A helical minibinder against a bacterial mobilisation domain protein

The target is a bacterial mobilisation domain-containing protein from Lactobacillaceae, and the sequence used here may represent a single domain of it. The binding site is a largely helical surface, where aliphatic and aromatic side chains form a long nonpolar strip bordered by polar and charged groups.

Target sequence: MAKLVNKHIRITEQQDQHLSALSAKTGYNVNELIRKILDNIDDVTLTTALSRQQATANREMQLLASRKYIMDTLTRTQVFNNINQIAHYINKYPNNDLGKELIDAFNTVTKRIDQLRSDINEHC

Starting binder, 67 residues: SEERREFLRAAFRALEEIFSDLFDDVRRKFARSSGSGEDEELAEFVLKQANDQLDSYRPLFEAAIAQ

Folding the sequences together gives this model.
Amino acid sequence: MAKLVNKHIRITEQQDQHLSALSAKTGYNVNELIRKILDNIDDVTLTTALSRQQATANREMQLLASRKYIMDTLTRTQVFNNINQIAHYINKYPNNDLGKELIDAFNTVTKRIDQLRSDINEHC
Amino acid sequence: SEERREFLRAAFRALEEIFSDLFDDVRRKFARSSGSGEDEELAEFVLKQANDQLDSYRPLFEAAIAQ
């Protein structure tokens, strides 16, 4: 029989309720239950759980960075770059009425993307 | 996190609608034009540039939506 040592831990209310229910069902006190749990948990199971927890935190951080990146990508710079490329192409056909109308259409796209960007910022 | 995913899906759908409206507008403007080879080249160039822009956004939204 191994010697017992004292450890002071804090657990969640839900964990306490779970242990209390199991104690009532089994007849073991909470200390005995915790010792049985620790004796039966293996290092692979615990390492896998900790790795999943870390991977979840990393994914959340990557999602936040991706949201910021999407917002930065939706900036007027990207739309203006495409409009500028189209304007350069249209210069091959000076006084083309269709080209003038297409530049106006892209100005409308710019305004709509700016509004969408604003809506995303306000929602976040 | 499901609330965030739903917001991102709605945001990308709104972006798709903006570009879908643009595609339709370009086609309508071309249909009312002279229909010359120059106009056809211009319309095709503009549609390609707009589609490439939308495609550049798609994988970013898909990655953010997935996780």

Every structure and every verdict on binding here comes from computation, and none from experiment.

The starting binder lays two helices along the site. On the first, Leu15, Ile18 and Leu22 cover a nonpolar surface that includes target Phe106, Val109, Ile113 and Leu116, while binder Asp21 forms a salt bridge with target Arg112. On the second, Leu42, Phe45 and Val46 meet the region around target Ile86, Tyr89 and Leu102, and binder Tyr57, Leu60 and Phe61 reach the area of target Ile70, Thr73 and Leu74. Each mutant is made from, and compared with, the best design so far, called the reference. At first this is the starting binder.

The mutant carrying L42D and F61A ranks far worse than the reference. Binder Leu42 sits among target Tyr89, Ile90, Leu98 and Leu102, and binder Phe61 rests on target Ile70. The mutant cannot be placed reliably on the target, so any explanation is an inference from the old contacts. Aspartate would bring a charge into a nonpolar pocket that it cannot fill, and alanine would remove the ring covering Ile70.

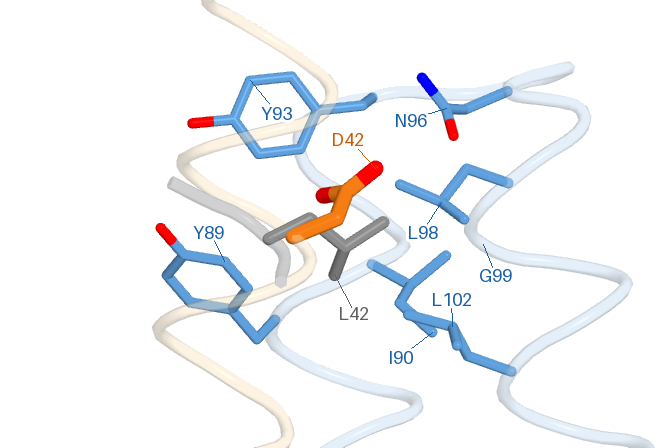
Binder mutation L42D near target Tyr89, Ile90, Leu98 and Leu102, with the old side chain gray, the new one orange and target residues blue. In every panel, a dashed line is a polar contact in that particular model; the discussion ignores those that don't recur across predictions.

The combination of F7H and L42V is strongly disfavored by the calculation and has no dependable binding geometry. Binder Phe7, early in the first helix, lies against target Ile120 and His123, and histidine offers them a smaller, more polar ring. Valine keeps position 42 nonpolar but is shorter than leucine and branches closer to the backbone. Nonpolar character alone may therefore be insufficient in that pocket, although the two effects cannot be separated.

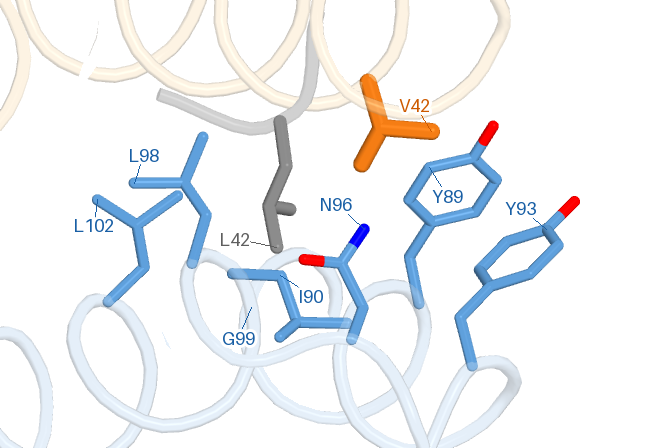
Mutation L42V beside target Tyr89, Ile90, Leu98 and Leu102.

With F7L, L22K and A64G, the binder is far inferior by the score, and its placement is uncertain. Binder Leu22 normally nestles against target Ala105, Phe106 and Val109, none of which can compensate the charge of a lysine. This is a plausible cause, but binder position 7 also loses its ring, and glycine may loosen the second helix where Ala64 grazes target Ile70.

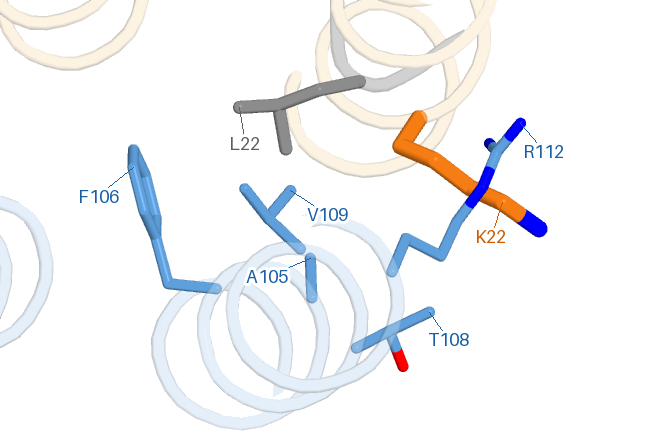
Mutation L22K facing target Ala105, Phe106 and Val109.

Pairing I18D with E38F also ranks far worse. In the reference, binder Ile18 lies against target Val109, Arg112 and Ile113, and binder Glu38, near the start of the second helix, leans on target Tyr93. Aspartate might seem a partner for the arginine, and phenylalanine for the tyrosine, but no convincing complex emerges. Lost nonpolar bulk at position 18 may outweigh either opportunity.

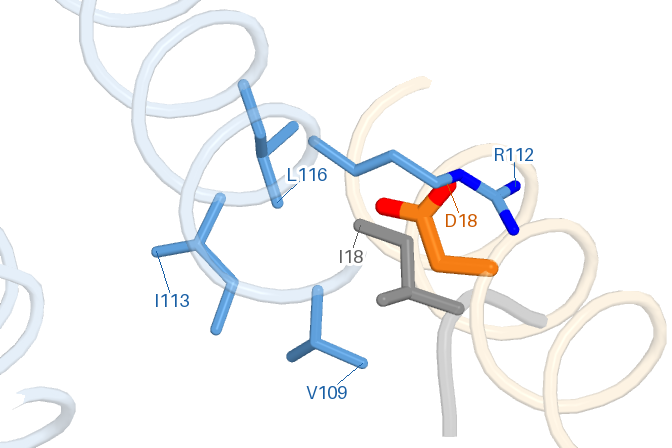
Mutation I18D among target Val109, Arg112, Ile113 and Leu116.

The calculation strongly disfavors F7H together with A63M and finds no settled arrangement for the complex. Binder Ala63, late in the second helix, has no lasting contact with the target. Suspicion thus falls more naturally on the polar histidine next to target Ile120, though an indirect effect of methionine is not excluded.

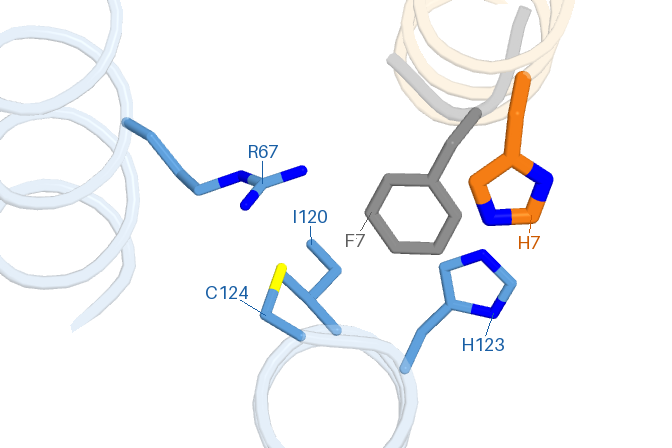
Mutation F7H near target Arg67, Ile120 and His123.

The S33D and F45W mutant is far inferior by the score. Binder Ser33, in the loop between the helices, only brushes target Leu98, whereas binder Phe45 spreads over target Gln85, Ile86 and Tyr89. The new contacts cannot be established. The larger tryptophan ring may fit poorly, or the loop aspartate may be unwelcome beside a leucine.

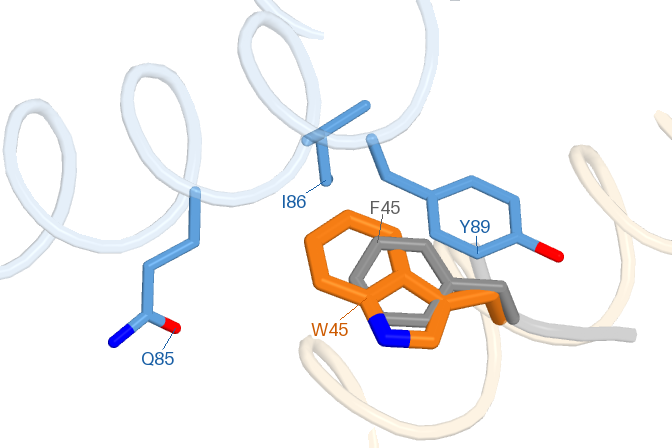
Mutation F45W against target Gln85, Ile86 and Tyr89.

Introducing R4I and D25I into the first helix gives a mutant that ranks worse. Binder Arg4 lies close to the like charge of target Arg67, and binder Asp25 skims target Ala105, so both replacements look chemically reasonable. Yet the mutant has no well-defined position on the target, and the old contacts do not explain the decline.

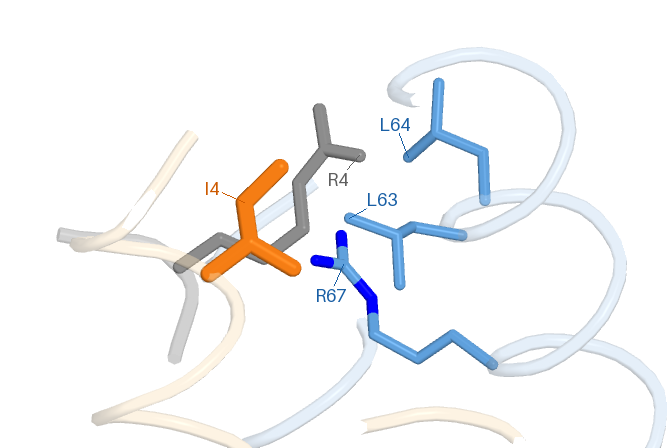
Mutation R4I near target Leu63, Leu64 and Arg67.

The adjacent mutations E41I and L42W are strongly disfavored, leaving the binding mode unresolved. Binder Glu41 forms a hydrogen bond with target Tyr93, which an isoleucine side chain cannot do. Tryptophan, meanwhile, probably needs more room than leucine occupies between target Ile90 and Leu102.

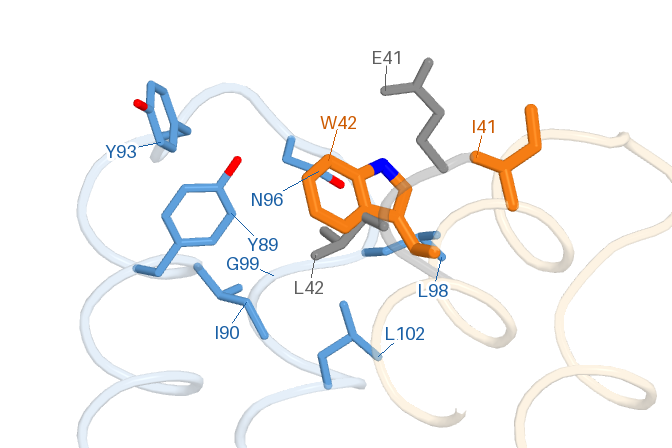
Mutations L42W and E41I with target Tyr89, Ile90, Tyr93 and Leu102.

At the same positions, E41V and L42F rank far worse than the reference as well. These replacements are smaller than the previous pair, but they too yield no trustworthy complex. Valine again forfeits the hydrogen bond to target Tyr93, and a flat phenyl ring may be a poor match for a space that accommodates the forked end of leucine.

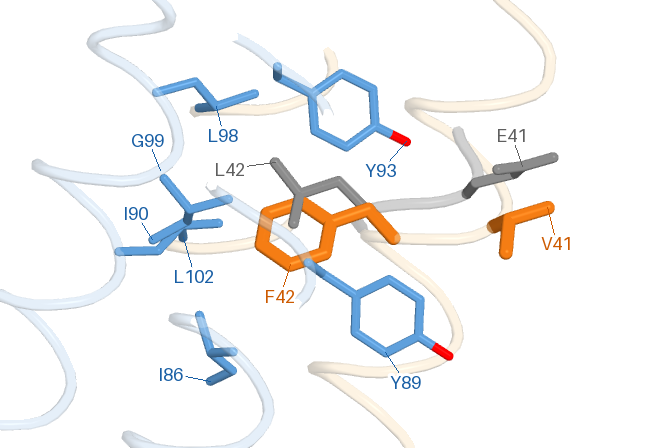
Mutations L42F and E41V with target Ile86, Tyr89, Ile90, Tyr93 and Leu102.

A mutant with L22N and F45R is far inferior by the score and cannot be positioned with confidence. Each helix exchanges a nonpolar contact residue for a strongly hydrated one, with asparagine facing target Phe106 and Val109, and arginine facing target Ile86 and Tyr89. Burying either would probably cost hydrogen bonds to water and return little.

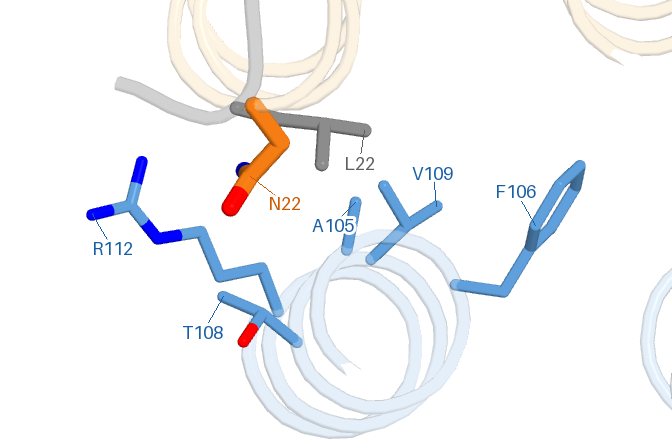
Mutation L22N facing target Ala105, Phe106 and Val109.

The pair I18V and E41N ranks far worse, again without a reliable model of the complex. Valine is just one carbon smaller than the isoleucine that meets target Val109, Arg112 and Ile113. Asparagine can still form hydrogen bonds, but it lacks the charge of glutamate and may fall short of target Tyr93. Reach seems to matter at one or both positions.

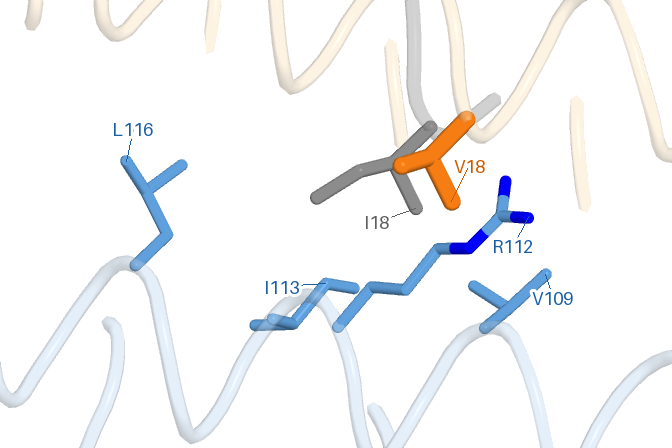
Mutation I18V among target Val109, Arg112, Ile113 and Leu116.

With I18W and Q49L, the mutant ranks about level with the reference. Binder Trp18 lies on target Arg112 and Leu116, giving up the isoleucine's contacts with Val109 and Ile113. On the second helix, Leu49 keeps the glutamine's contact with target Ile86 and adds Asn82 and Gln85. Elsewhere, binder Phe19 reaches target Val109 and binder Ser56 hydrogen bonds to target Gln78, but binder Ala14 leaves target Leu116, and binder Leu42 exchanges target Leu98 and Leu102 for Asn96. Gains and losses appear to cancel, and the starting binder remains the reference.

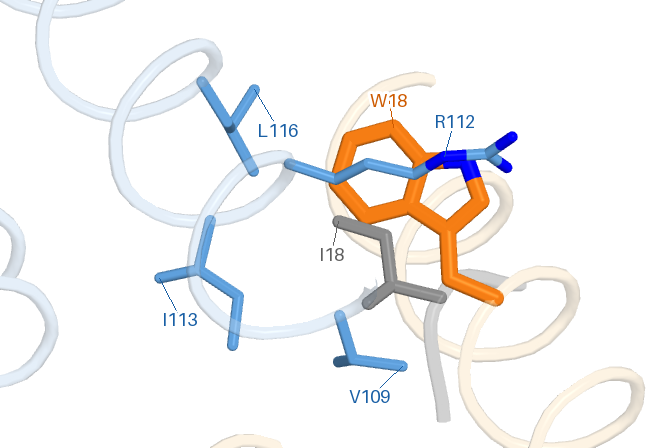
Mutation I18W among target Val109, Arg112, Ile113 and Leu116.

The triple mutant A14L, F19Y and L42F is strongly disfavored by the calculation. All three mutations enlarge side chains already at the interface: binder Ala14 meets target Leu116, binder Phe19 meets target Ile113, and binder Leu42 occupies its pocket. Crowding is a reasonable guess, but there is no secure structure to confirm it. The recurrence of L42F in a poor mutant casts suspicion on it without isolating its effect.

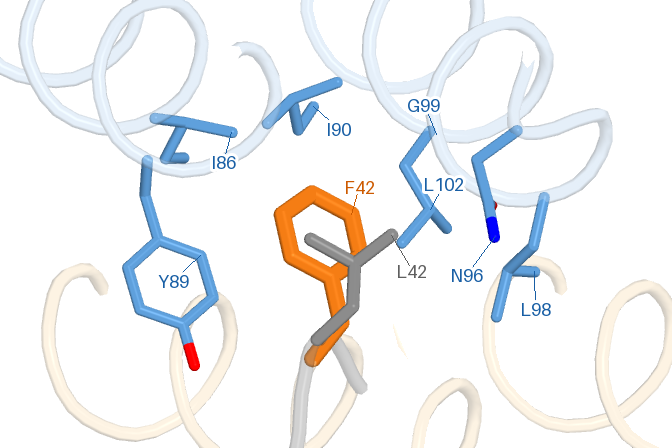
Mutation L42F beside target Ile86, Tyr89, Ile90, Leu98 and Leu102.

The mutant bearing L15V and Q67R is superior by the score and becomes the reference. Binder Leu15 presses against target Leu74, Ile113 and Leu116, whereas Val15 only skirts Leu74 and Leu116. At the binder's C terminus, Arg67 makes a glancing contact with target Tyr69, where glutamine has no regular partner. Other contacts shift: binder Phe7 leaves target His123 and gains Ile70, binder Phe19 gains target Val109, binder Glu41 gains target Tyr89, and binder Leu42 loses target Leu98 and Leu102. Since neither new side chain makes much contact, the benefit may come from the helices settling differently on the site.

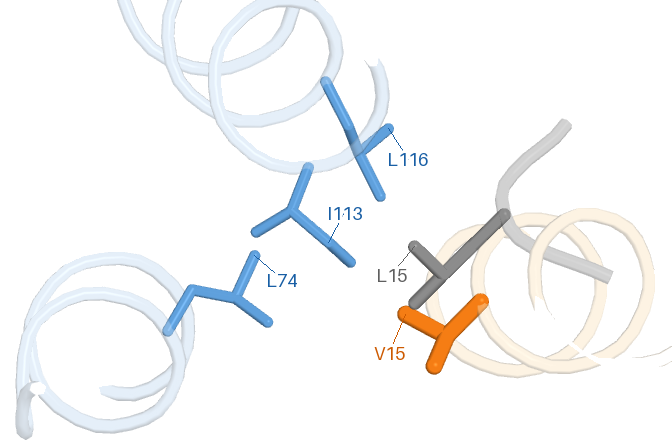
Mutation L15V near target Leu74, Ile113 and Leu116.

Adding A11P and Q49D produces a mutant that ranks far worse and has no clear binding mode. Binder Ala11 sits within the first helix, in light contact with target Ile70 and Leu116. Proline lacks the backbone amide hydrogen that a helix needs and is likely to distort it. Aspartate at binder position 49 would also put a charge against target Ile86.

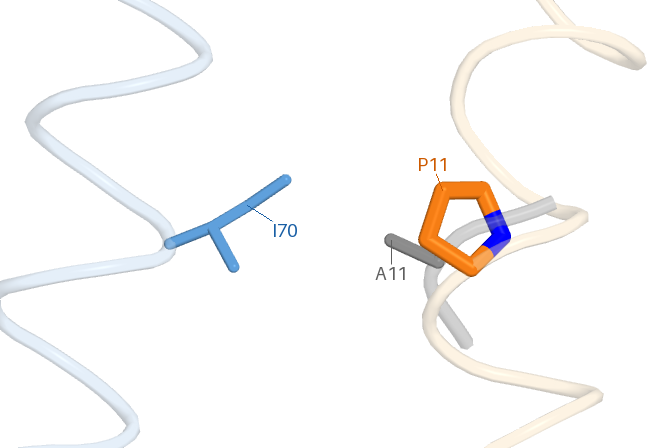
Mutation A11P next to target Ile70.

The combination of F7L and V26I is favored by the calculation, and both mutations join the reference. Binder Phe7 by now rests on target Ser66, Arg67 and Ile70, and leucine retains Arg67 and Ile70. Late in the first helix, Ile26 meets target Leu102 as valine does, with a little more nonpolar surface. Binder Ala11, Val46 and Tyr57 gain contacts with target Ile70, Phe106 and Val79 respectively, while binder Glu41 no longer lies against target Tyr89 and Tyr93. A closer nonpolar fit may explain the gain. The result also suggests that F7L is not the main fault in the earlier mutant containing L22K, although its surroundings have changed.

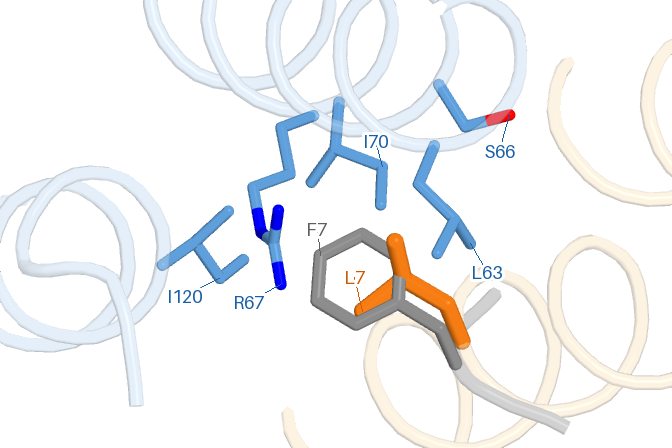
Mutation F7L near target Leu63, Ser66, Arg67 and Ile70.

Together, L22V, E38N and A50F are far inferior by the score, and the complex becomes ill defined. Valine shortens the binder side chain that covers target Ala105, Phe106 and Val109. Phenylalanine adds considerable bulk where binder Ala50 already touches that same Phe106 from the second helix. Asparagine may also miss the contacts of binder Glu38, which rests on target Tyr93 and hydrogen bonds to Asn96. Any of these could contribute.

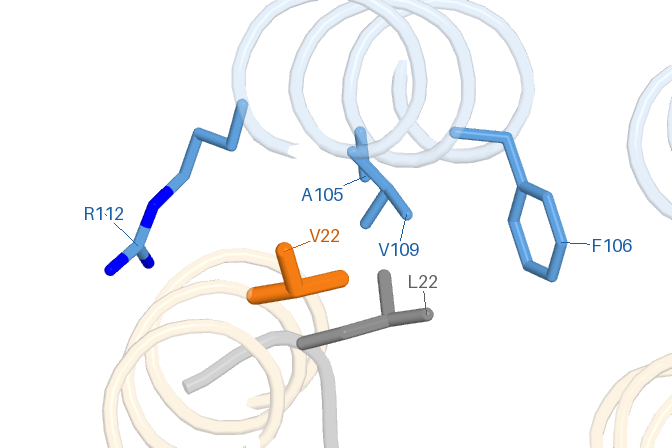
Mutation L22V facing target Ala105, Phe106 and Val109.

The mutant with F19Y, V46A and L60K ranks better, and all three mutations are carried forward. Binder Tyr19 sits firmly against target Val109, which phenylalanine only grazes in the reference. Binder Ala46, though smaller than valine, still meets target Leu102 and Phe106. Binder Lys60 preserves the backbone hydrogen bond to target Tyr69 and the contact with Thr73, presumably using its methylene chain for the latter. Binder Glu41 gains a salt bridge with target Lys92 and returns to Tyr93, while binder Gln53 loses its hydrogen bond to target Asn82, and both it and binder Tyr57 part from target Val79. The tyrosine contact and the salt bridge may account for the improvement, but no single mutation can be credited.

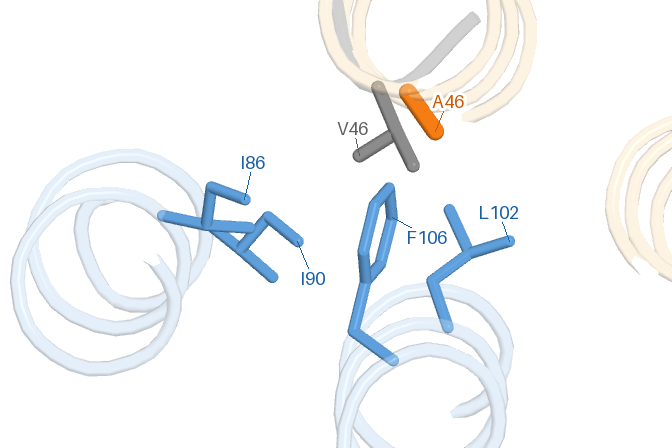
Mutation V46A among target Ile86, Ile90, Leu102 and Phe106.

The calculation strongly disfavors L22I with D39V, giving no credible placement, and the reference stands. Isoleucine matches leucine in size but branches nearer the backbone, which may spoil the fit against target Ala105, Phe106 and Val109. Binder Asp39, early in the second helix, touches target Leu98 and hydrogen bonds to Asn96, a bond that the valine side chain cannot supply.

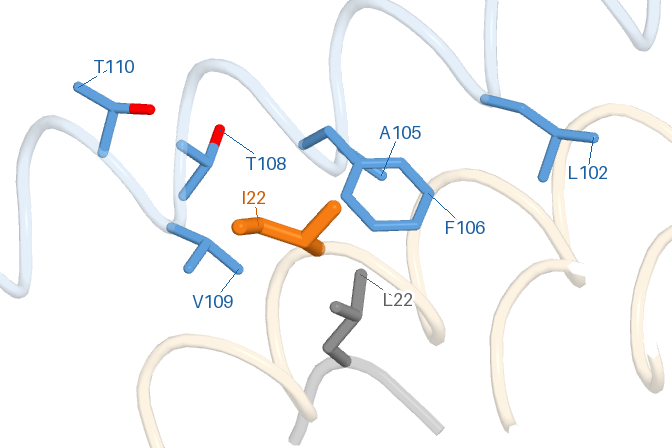
Mutation L22I facing target Leu102, Ala105, Phe106 and Val109.

The best design overall carries F7L, L15V, F19Y, V26I, V46A, L60K and Q67R. It ranks far better than the starting binder, and its interface is predicted with confidence.

Final sequence: SEERRELLRAAFRAVEEIYSDLFDDIRRKFARSSGSGEDEELAEFALKQANDQLDSYRPKFEAAIAR

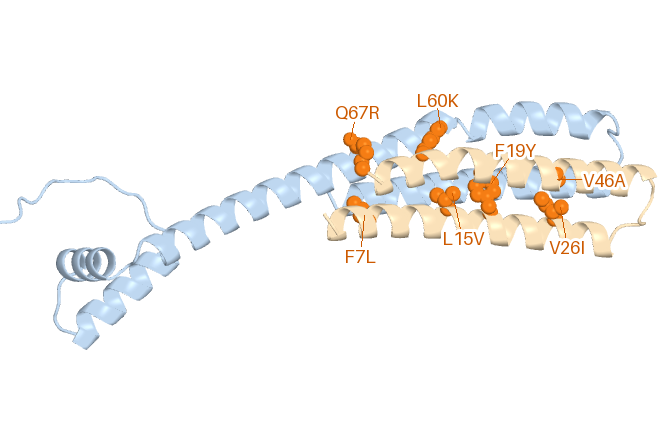
The whole final complex, with the target pale blue, the binder pale orange and the side chains that differ from the start as orange spheres.

Against this target, the predictions favor a nonpolar face of closely matched shape. At its center are binder Ile18 and Leu22 on the target helix running from Ala105 to Ile113, and binder Leu42 and Phe45 around target Ile86, Tyr89, Ile90 and Tyr93. Leucine is the safest choice at positions 22 and 42, since every mutant altering either ranks far worse, though always in company with other mutations. Position 18 appears to need a nonpolar side chain at least as large as isoleucine, and position 45 is best left as phenylalanine. Around this center, the favored design sets Leu7 and Phe61 on target Ile70, Tyr19 on target Val109, and Ile26 and Ala46 on target Leu102 and Phe106. Smaller nonpolar side chains are accommodated at binder positions 7, 15 and 46.

At the margins, the predictions favor keeping acidic binder residues within reach of their partners: Asp21 with target Arg112, Glu38 and Asp39 with target Asn96, and Glu41 with target Tyr89, Lys92 and Tyr93. They argue against charged or strongly polar groups in the nonpolar center, proline within the first helix, and larger rings at binder positions 42, 45 and 50.